# Designing a minibinder against a DUF4468 domain-containing protein

The target is a DUF4468 domain-containing protein from Sphingobacteriaceae.

Target sequence: MKYLLFLCFLMIFAQYSWAQDVVLLPKDETGKYTYYEVVKSTIKDDSLKMRLLSFLANNRKEIKLRTTSDGKLITANGKLIIQKSLAVISHPSGEINYQFNFETGDGKYRFWLTDFEFIPYQKDRYGNFVPSTTVGIPLEKEPKKSAADQWQDYLQQSSAYAANFAVRLKDYLINKAIPLPSPAEKKVISKTW

Starting binder sequence: GPETGEERAERLEGMMLLSERMDAALSDLPTEDDPQEAILFYQVAAELLRKIAPGNPEAERHIEEQRQLLERRVAEARAEIAAQ

Modelled complex:
């Protein structure tokens, strides 16, 4: 009951983030910024994992499978592009990398995004924006005061991204029971649902 | 016992997932995708398909066909990289 009221409050808060102060990602017990969610589901564990793999496959520019651990924990590496918005032209200033984690349990699943790191971009000779380094800067690292606003912006974009990602993932896992079309099958209208 | 309609649907969905990953790997290698990620994805998808349809001859044949295709494309991608 109280968690439903809390979720409703978060949805209203996200609505206001367009014109209001940004809601930062909470930290977990180890001090890491973490988006964490547990979702009730009647879908079988292996079917959930299959749908997750389908989601990852359809979003490979954004997130890529990294590991599985004894068939229980699925991890992937994802990224979000940090935009430096101008009135006329927007271009990327860098990316934030994160680790995505997914587990199934009896009648539910959970996922979390954590280990957010900023990688600044630089322009190459062809005009492409590319990573300037292979070593990311954890968002938990305390910035200098002159960079505090920029770091807060990175946290804001990461929080908004994670909320949007969570919606896309949850919707996909519910809606992507794909019926396979038979190449030779003639269309027959079924009146059962 | 015989395969139920639900079991058949899950098996066919798993087989489609495996095939769709191979199509993506073929289109993206070596420029946008890492051969190691493609191999990992195949391994995980094949393992899930075997759990969903244990001992199914169509699933096993499909898994082997996709493995051979993946190995050929990965070898081609690695040779292309080495030639650069």
């Amino acid at each position: 009951m109280k968690y439903l009221l809390f979720l409703c409050f978060l949805m209203i808060f996200a609505q206001y983030s367009w014109a209001q102060d940004v809601v930062l990602l909470p930290k977990d017990e180890t001090g890491k910024y973490t988006y964490y969610e547990v979702v009730k589901s009647t879908i079988k564990d292996d079917s959930l994992k299959m749908r997750l793999l389908s989601f990852l496959a359809n979003n490979r520019k954004e997130i890529k499978l990294r590991t599985t651990s004894d068939g229980k924990l699925i991890t992937a590496n994802g990224k979000l592009i940090i935009q430096k918005s101008l009135a006329v032209i927007s271009h990327p200033s860098g990316e934030i990398n994160y680790q995505f984690n997914f587990e199934t349990g009896d009648g539910k699943y959970r996922f979390w995004l954590t280990d957010f790191e900023f990688i600044p971009y630089q322009k190459d000779r062809y005009g492409n924006f590319v990573p300037s380094t292979t070593v990311g800067i954890p968002l938990e690292k305390e910035p200098k005061k002159s960079a505090a606003d920029q770091w807060q912006d990175y946290l804001q974009q990461s929080s908004a991204y994670a909320a949007n990602f969570a919606v896309r993932l949850k919707d996909y896992l519910i809606n992507k029971a794909i019926p396979l079309p038979s190449p030779a099958e003639k269309k027959v209208i079924s009146k059962t649902w | 016992g015989p395969e139920t309609g639900e079991e058949r649907a899950e098996r066919l969905e798993g087989m489609m997932l495996l095939s769709e990953r191979m199509d993506a790997a073929l289109s993206d290698l070596p420029t946008e995708d890492d051969p190691q990620e493609a191999i990992l994805f195949y391994q995980v998808a094949a393992e899930l398909l075997r759990k969903i349809a244990p001992g199914n001859p169509e699933a096993e044949r499909h898994i082997e066909e996709q493995r051979q295709l993946l190995e050929r494309r990965v070898a081609e991608a690695r040779a292309e990289i080495a030639a650069q």

All structures and effects on binding described here are computed estimates, and none has been tested by experiment.

1. The first variant makes two swaps in the binder, G14K+L48N, and the predicted outcome is a steep decline in binding. Binder G14, on helix 1, only grazes target M50, while L48, on helix 2, nestles among target D46, K49, M50 and L53. Asparagine may be too polar for that spot, or lysine too bulky to replace glycine, but the variant yields no reliable pose to inspect. The starting sequence remains the working design.

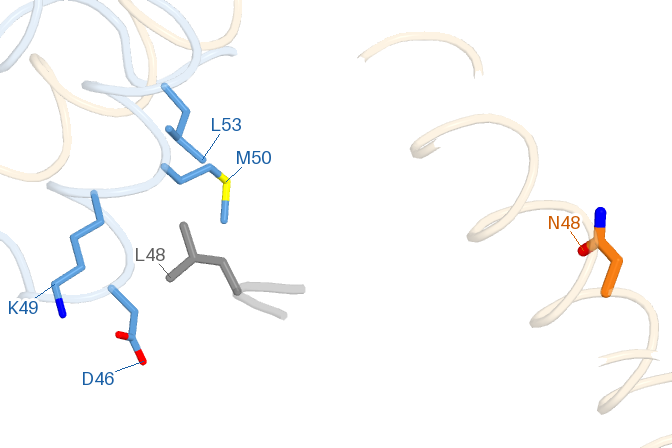
L48N is shown with the variant laid onto the earlier pose, the old side chain gray, the new one orange, and target D46, K49, M50 and L53 blue. Each close-up shows one of several predicted models, with close polar atoms joined by dashes; a bond that most other predictions lack is treated as absent in the text.

2. E13W+L17T produces weaker predicted binding. Binder L17 lies against M50, L53 and S54 of a target helix, whereas threonine only brushes target L180 and P181. The tryptophan replaces a loosely engaged glutamate and settles on target P181. The binder shifts, losing its salt bridges from D28 and E32 to target R60 and K61. Losing the leucine's packing is a plausible cause, though the swaps are not separated. Neither is kept.

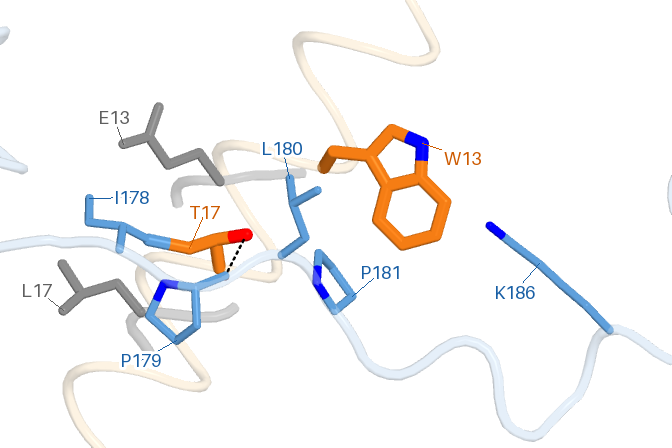
E13W+L17T is shown near target I178, P179, L180 and P181, with the old binder laid onto the new pose.

3. The modeled affinity with V44I roughly equals that of the working design. On binder helix 2, valine already touches target L53 and T68, and isoleucine also reaches target L65. The added hydrophobic contact brings no clear benefit, so valine stays.

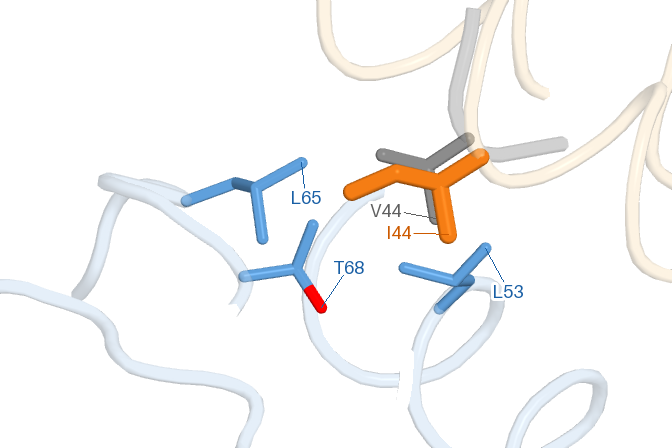
V44I is shown with target L53, L65 and T68.

4. Set against the working design, E20D is predicted to bind far better. The swap shortens an acidic side chain on binder helix 1 by one methylene. Neither glutamate nor aspartate makes a lasting contact with the target, so the contacts do not explain the gain. E20D enters the working design.

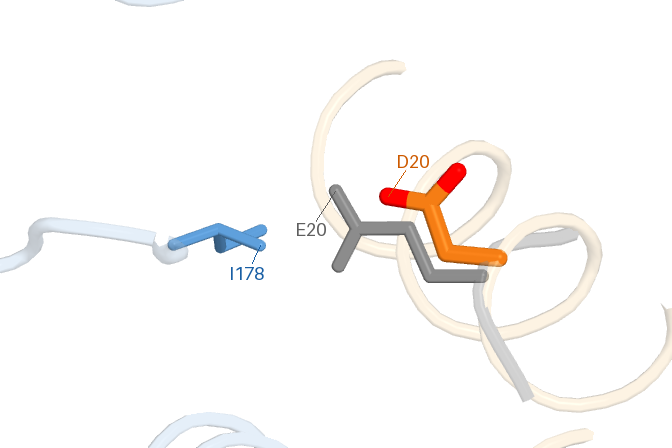
E20D is shown with target I178.

5. For the M16P+K51R variant, binding is expected to deteriorate sharply. Binder K51 rests on target D46, whereas arginine, in a different binding pose, forms a salt bridge with target D70 and hydrogen bonds to its backbone. Binder position 16 has no persistent target contact before or after. Proline lacks a backbone NH, however, and could distort helix 1 from within, although this pair cannot establish that. Both swaps are dropped.

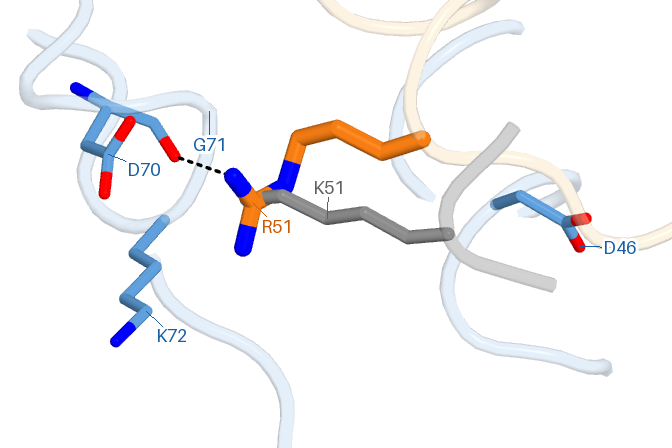
K51R is shown with target D46, D70, G71 and K72.

6. The binder next takes G5P+R21I, and the predicted outcome is an improvement. Binder R21, on helix 1, sits against target R60, putting like charges together. Isoleucine instead lies on M50, L53, S54 and A57, a largely nonpolar face of the target helix. The pose shifts: binder L17 trades target L53 and S54 for R51, and binder E13 gains a salt bridge to that arginine. Binder position 5 has no regular partner either way, so relief of repulsion and new hydrophobic packing are an attractive explanation, though R21I is not isolated. Both swaps join E20D in the working design.

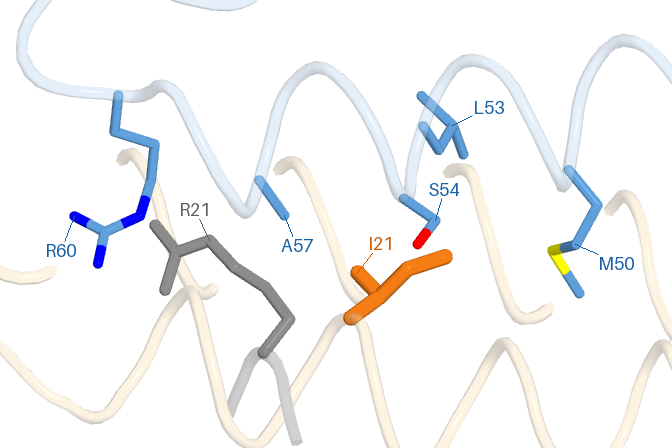
R21I is shown with target M50, L53, S54, A57 and R60.

7. E13V produces essentially unaltered binding in the prediction. The glutamate on binder helix 1 pairs with target R51 and touches A177, while valine leans on target I178. Either the salt bridge contributes little or the new nonpolar contact makes up for it. The working design keeps E13.

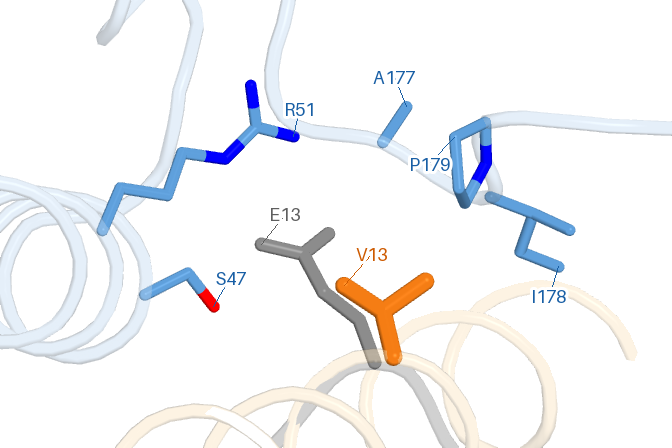
E13V is shown with target R51, A177 and I178.

8. The affinity computed for D28L about matches that of the working design. Binder D28, in the loop after helix 1, forms a salt bridge with target R60, which leucine merely skims. The hydrogen bond from binder S27 to the same arginine also disappears. These polar links seem dispensable, perhaps because water can replace them. The swap is not kept.

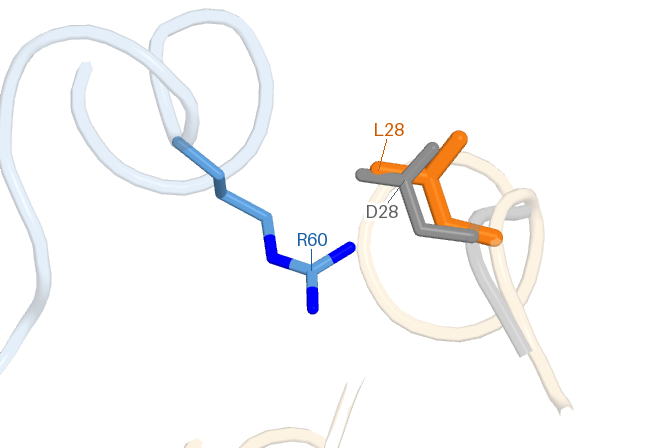
D28L is shown with target R60.

9. Compared with the working design, P5E+F41Y comes out about equivalent in predicted binding. Binder position 5 still has no settled contact. F41, on binder helix 2, is surrounded by target L53, L56, A57, R60 and L65. Tyrosine keeps those neighbors and adds hydrogen bonds to the backbone of target L56 and A57, while binder I21 loses touch with A57. The new bonds may only repay the cost of stripping water from the hydroxyl. Neither swap is carried forward.

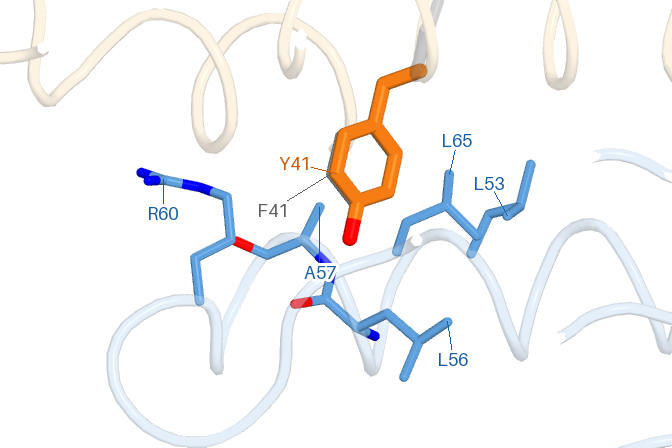
F41Y is shown with target L53, L56, A57, R60 and L65.

10. For the K51R variant, binding is expected to persist largely unchanged. Arginine stays on target D46, as lysine does, and adds a salt bridge to it, but also approaches the positive charge of target K49. The two effects may cancel. This points toward the proline as the trouble in variant 5, although the working design has changed since then. Lysine is retained.

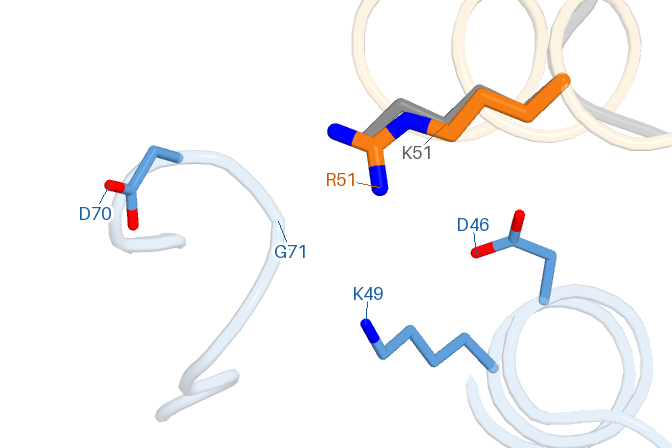
K51R is shown with target D46, K49, D70 and G71.

11. The binder receives A24G+V44E, and the modeled outcome is no real change. Glycine on helix 1 gives up alanine's packing against target A57 and N58 but preserves the backbone hydrogen bond to target R60. At binder position 44, valine's contact with target L53 gives way to a glutamate that hydrogen bonds to T68, on a target strand. Tolerance of both isoleucine and glutamate suggests a partly exposed position at the rim. The working design stays as it is.

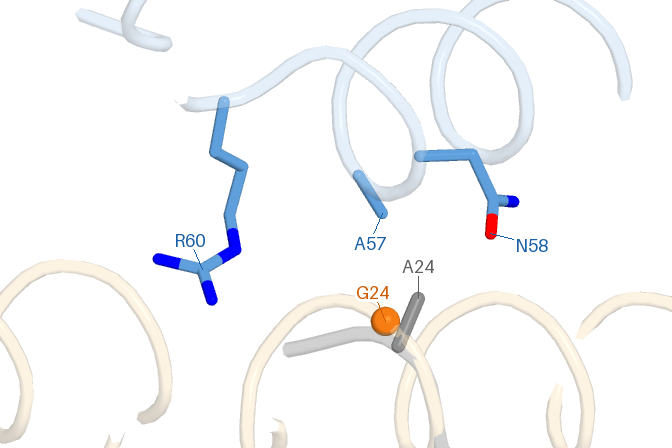
A24G is shown with target A57, N58 and R60.

12. L17Y leaves predicted binding about where it is. Tyrosine retains leucine's contacts with target M50 and R51 and extends to S54, while binder I52 replaces A45 against target M50. Taken with the threonine of variant 2, this suggests that a side chain large enough to reach the target helix suffices, and more bulk adds little. Leucine stays.

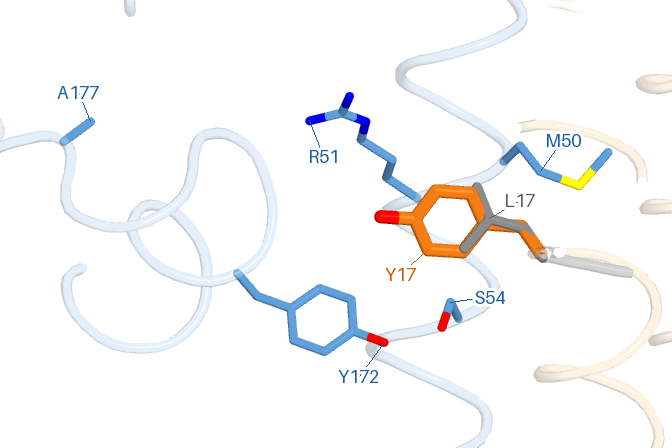
L17Y is shown with target M50, R51 and S54.

13. With R8L, the estimated affinity is on a par with the working design's. Binder R8, early in helix 1, lies near the like charge of target K186, and leucine removes that pairing without finding a stable contact. Any repulsion there is presumably weak, and the swap is set aside.

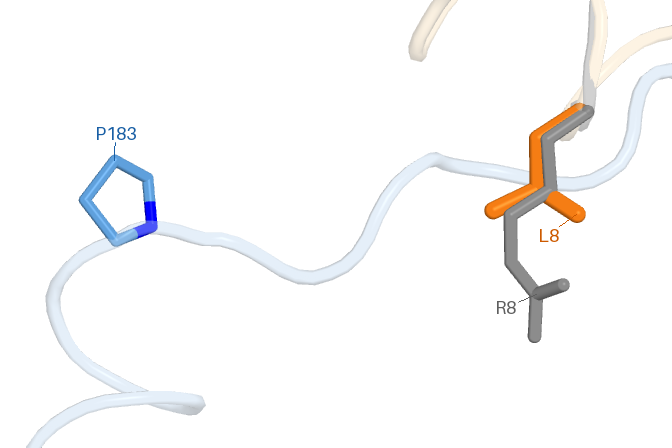
R8L is shown with target P183.

14. Relative to the working design, M16F+I21D is predicted to bind far worse. Aspartate hydrogen bonds to target S54 and N58 but abandons isoleucine's packing on target M50, L53 and A57. Phenylalanine reaches target I178, where methionine has no consistent contact. Binder L17, F41 and A45 also lose their respective contacts with target R51, R60 and M50. A charge beside this nonpolar patch is probably costly, which would agree with variant 6, but M16F may share the blame. Both swaps are discarded.

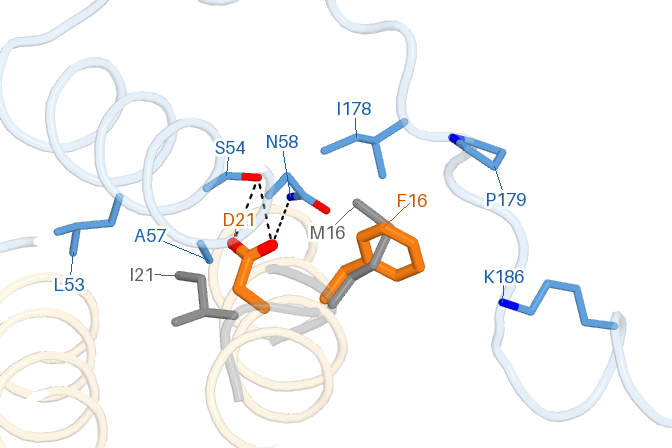
M16F+I21D is shown with target L53, S54, A57, N58 and I178.

15. The swaps E13M+A45G are made, and the computed outcome is little change in binding. Methionine holds on to target A177 but cannot form the salt bridge to R51, again suggesting that the bridge is optional. On binder helix 2, alanine's packing on target M50 dwindles to a glancing touch with glycine. Binder I52 picks up target M50, possibly compensating, while binder L48 loses target L53. Neither swap is adopted.

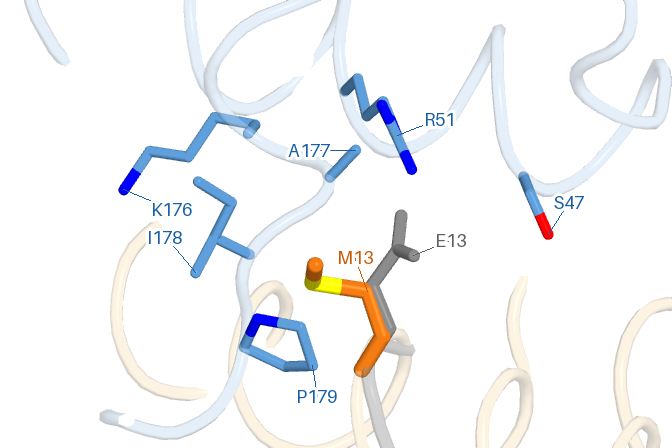
E13M is shown with target R51, K176, A177 and I178.

16. L12V produces no appreciable difference in modeled binding. Neither side chain at this position on binder helix 1 stays in contact with the target, so there is little at the interface to gain or lose. The working design keeps leucine.

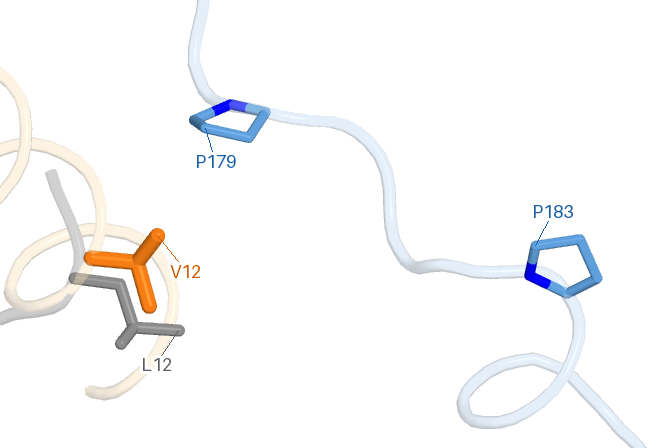
L12V is shown with target P179 and P183.

17. The predicted affinity with E6K+K51T is close to that of the working design. Binder position 6 only brushes target K44, whichever charge it carries. The short threonine loses most of lysine's contact with target D46, and the salt bridge from binder E37 to target R60 also goes. With lysine, arginine and threonine all tolerated, binder position 51 looks peripheral. These swaps are left out.

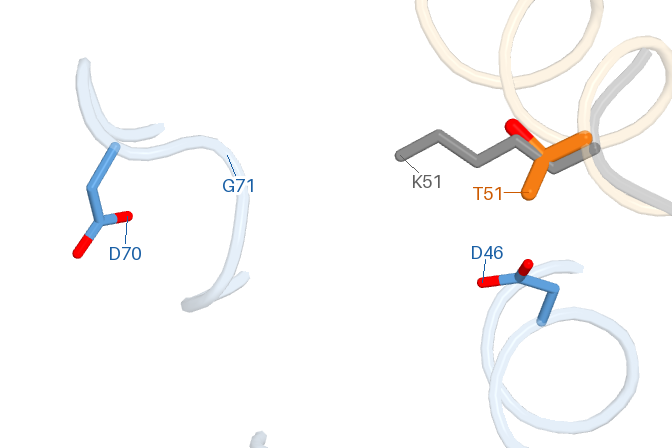
K51T is shown with target D46, D70 and G71.

18. For the E10A+F41Y variant, binding is expected to stay about the same. Binder E10, on helix 1, forms a salt bridge with K44 in a target loop, whereas alanine just grazes target S47. Tyrosine again preserves phenylalanine's packing and hydrogen bonds to the backbone of target L56 and A57. The simplest reading is that neither swap matters much, though a gain could be masking a loss. Neither is kept.

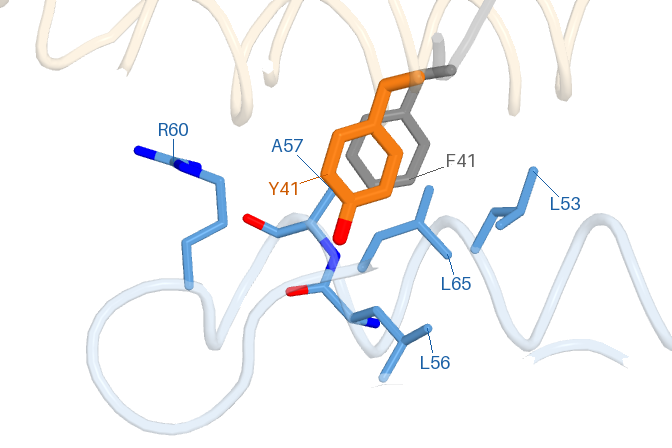
F41Y is shown among target L53, L56, A57, R60 and L65.

The best design overall carries G5P+E20D+R21I. It is predicted to bind far better than the starting design, and its interface is modeled with confidence.

Final binder sequence: GPETPEERAERLEGMMLLSDIMDAALSDLPTEDDPQEAILFYQVAAELLRKIAPGNPEAERHIEEQRQLLERRVAEARAEIAAQ

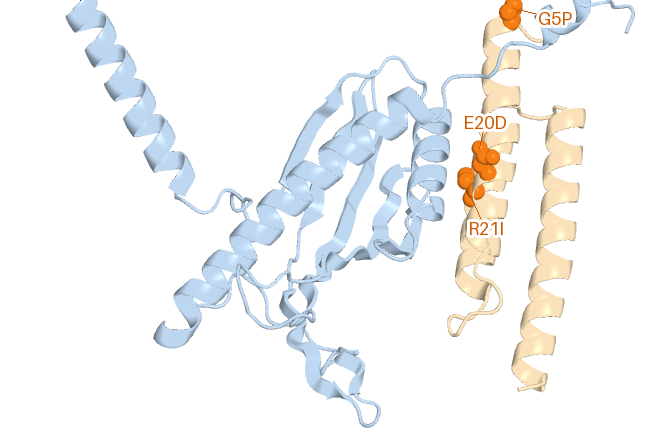
The whole final complex is shown with the target pale blue, the binder pale orange, and the side chains that differ from the start as orange spheres.

The predictions favor a binder that covers the target helix from D46 to N58, especially M50, L53 and A57, with hydrophobic side chains. On binder helix 1, that means isoleucine at 21 and a sizable residue, leucine or tyrosine, at 17. On helix 2, it means an aromatic ring at 41, reaching across to target L65, and leucine at 48. The case for 21 and 48 rests on paired swaps, and that for 41 on its contacts, since only aromatic residues are tried there. The predictions also strongly favor aspartate over glutamate at binder position 20, for reasons the contacts do not reveal.

Around that patch, the modeled interface is forgiving. Individual salt bridges to target K44, R51 and R60 can go without clear cost, and added polar contacts from binder positions 41, 44 and 51 bring no clear gain. The predictions argue against a charge of either sign at binder position 21 and, more tentatively, against small polar residues at 17 or 48 and a proline in the middle of helix 1.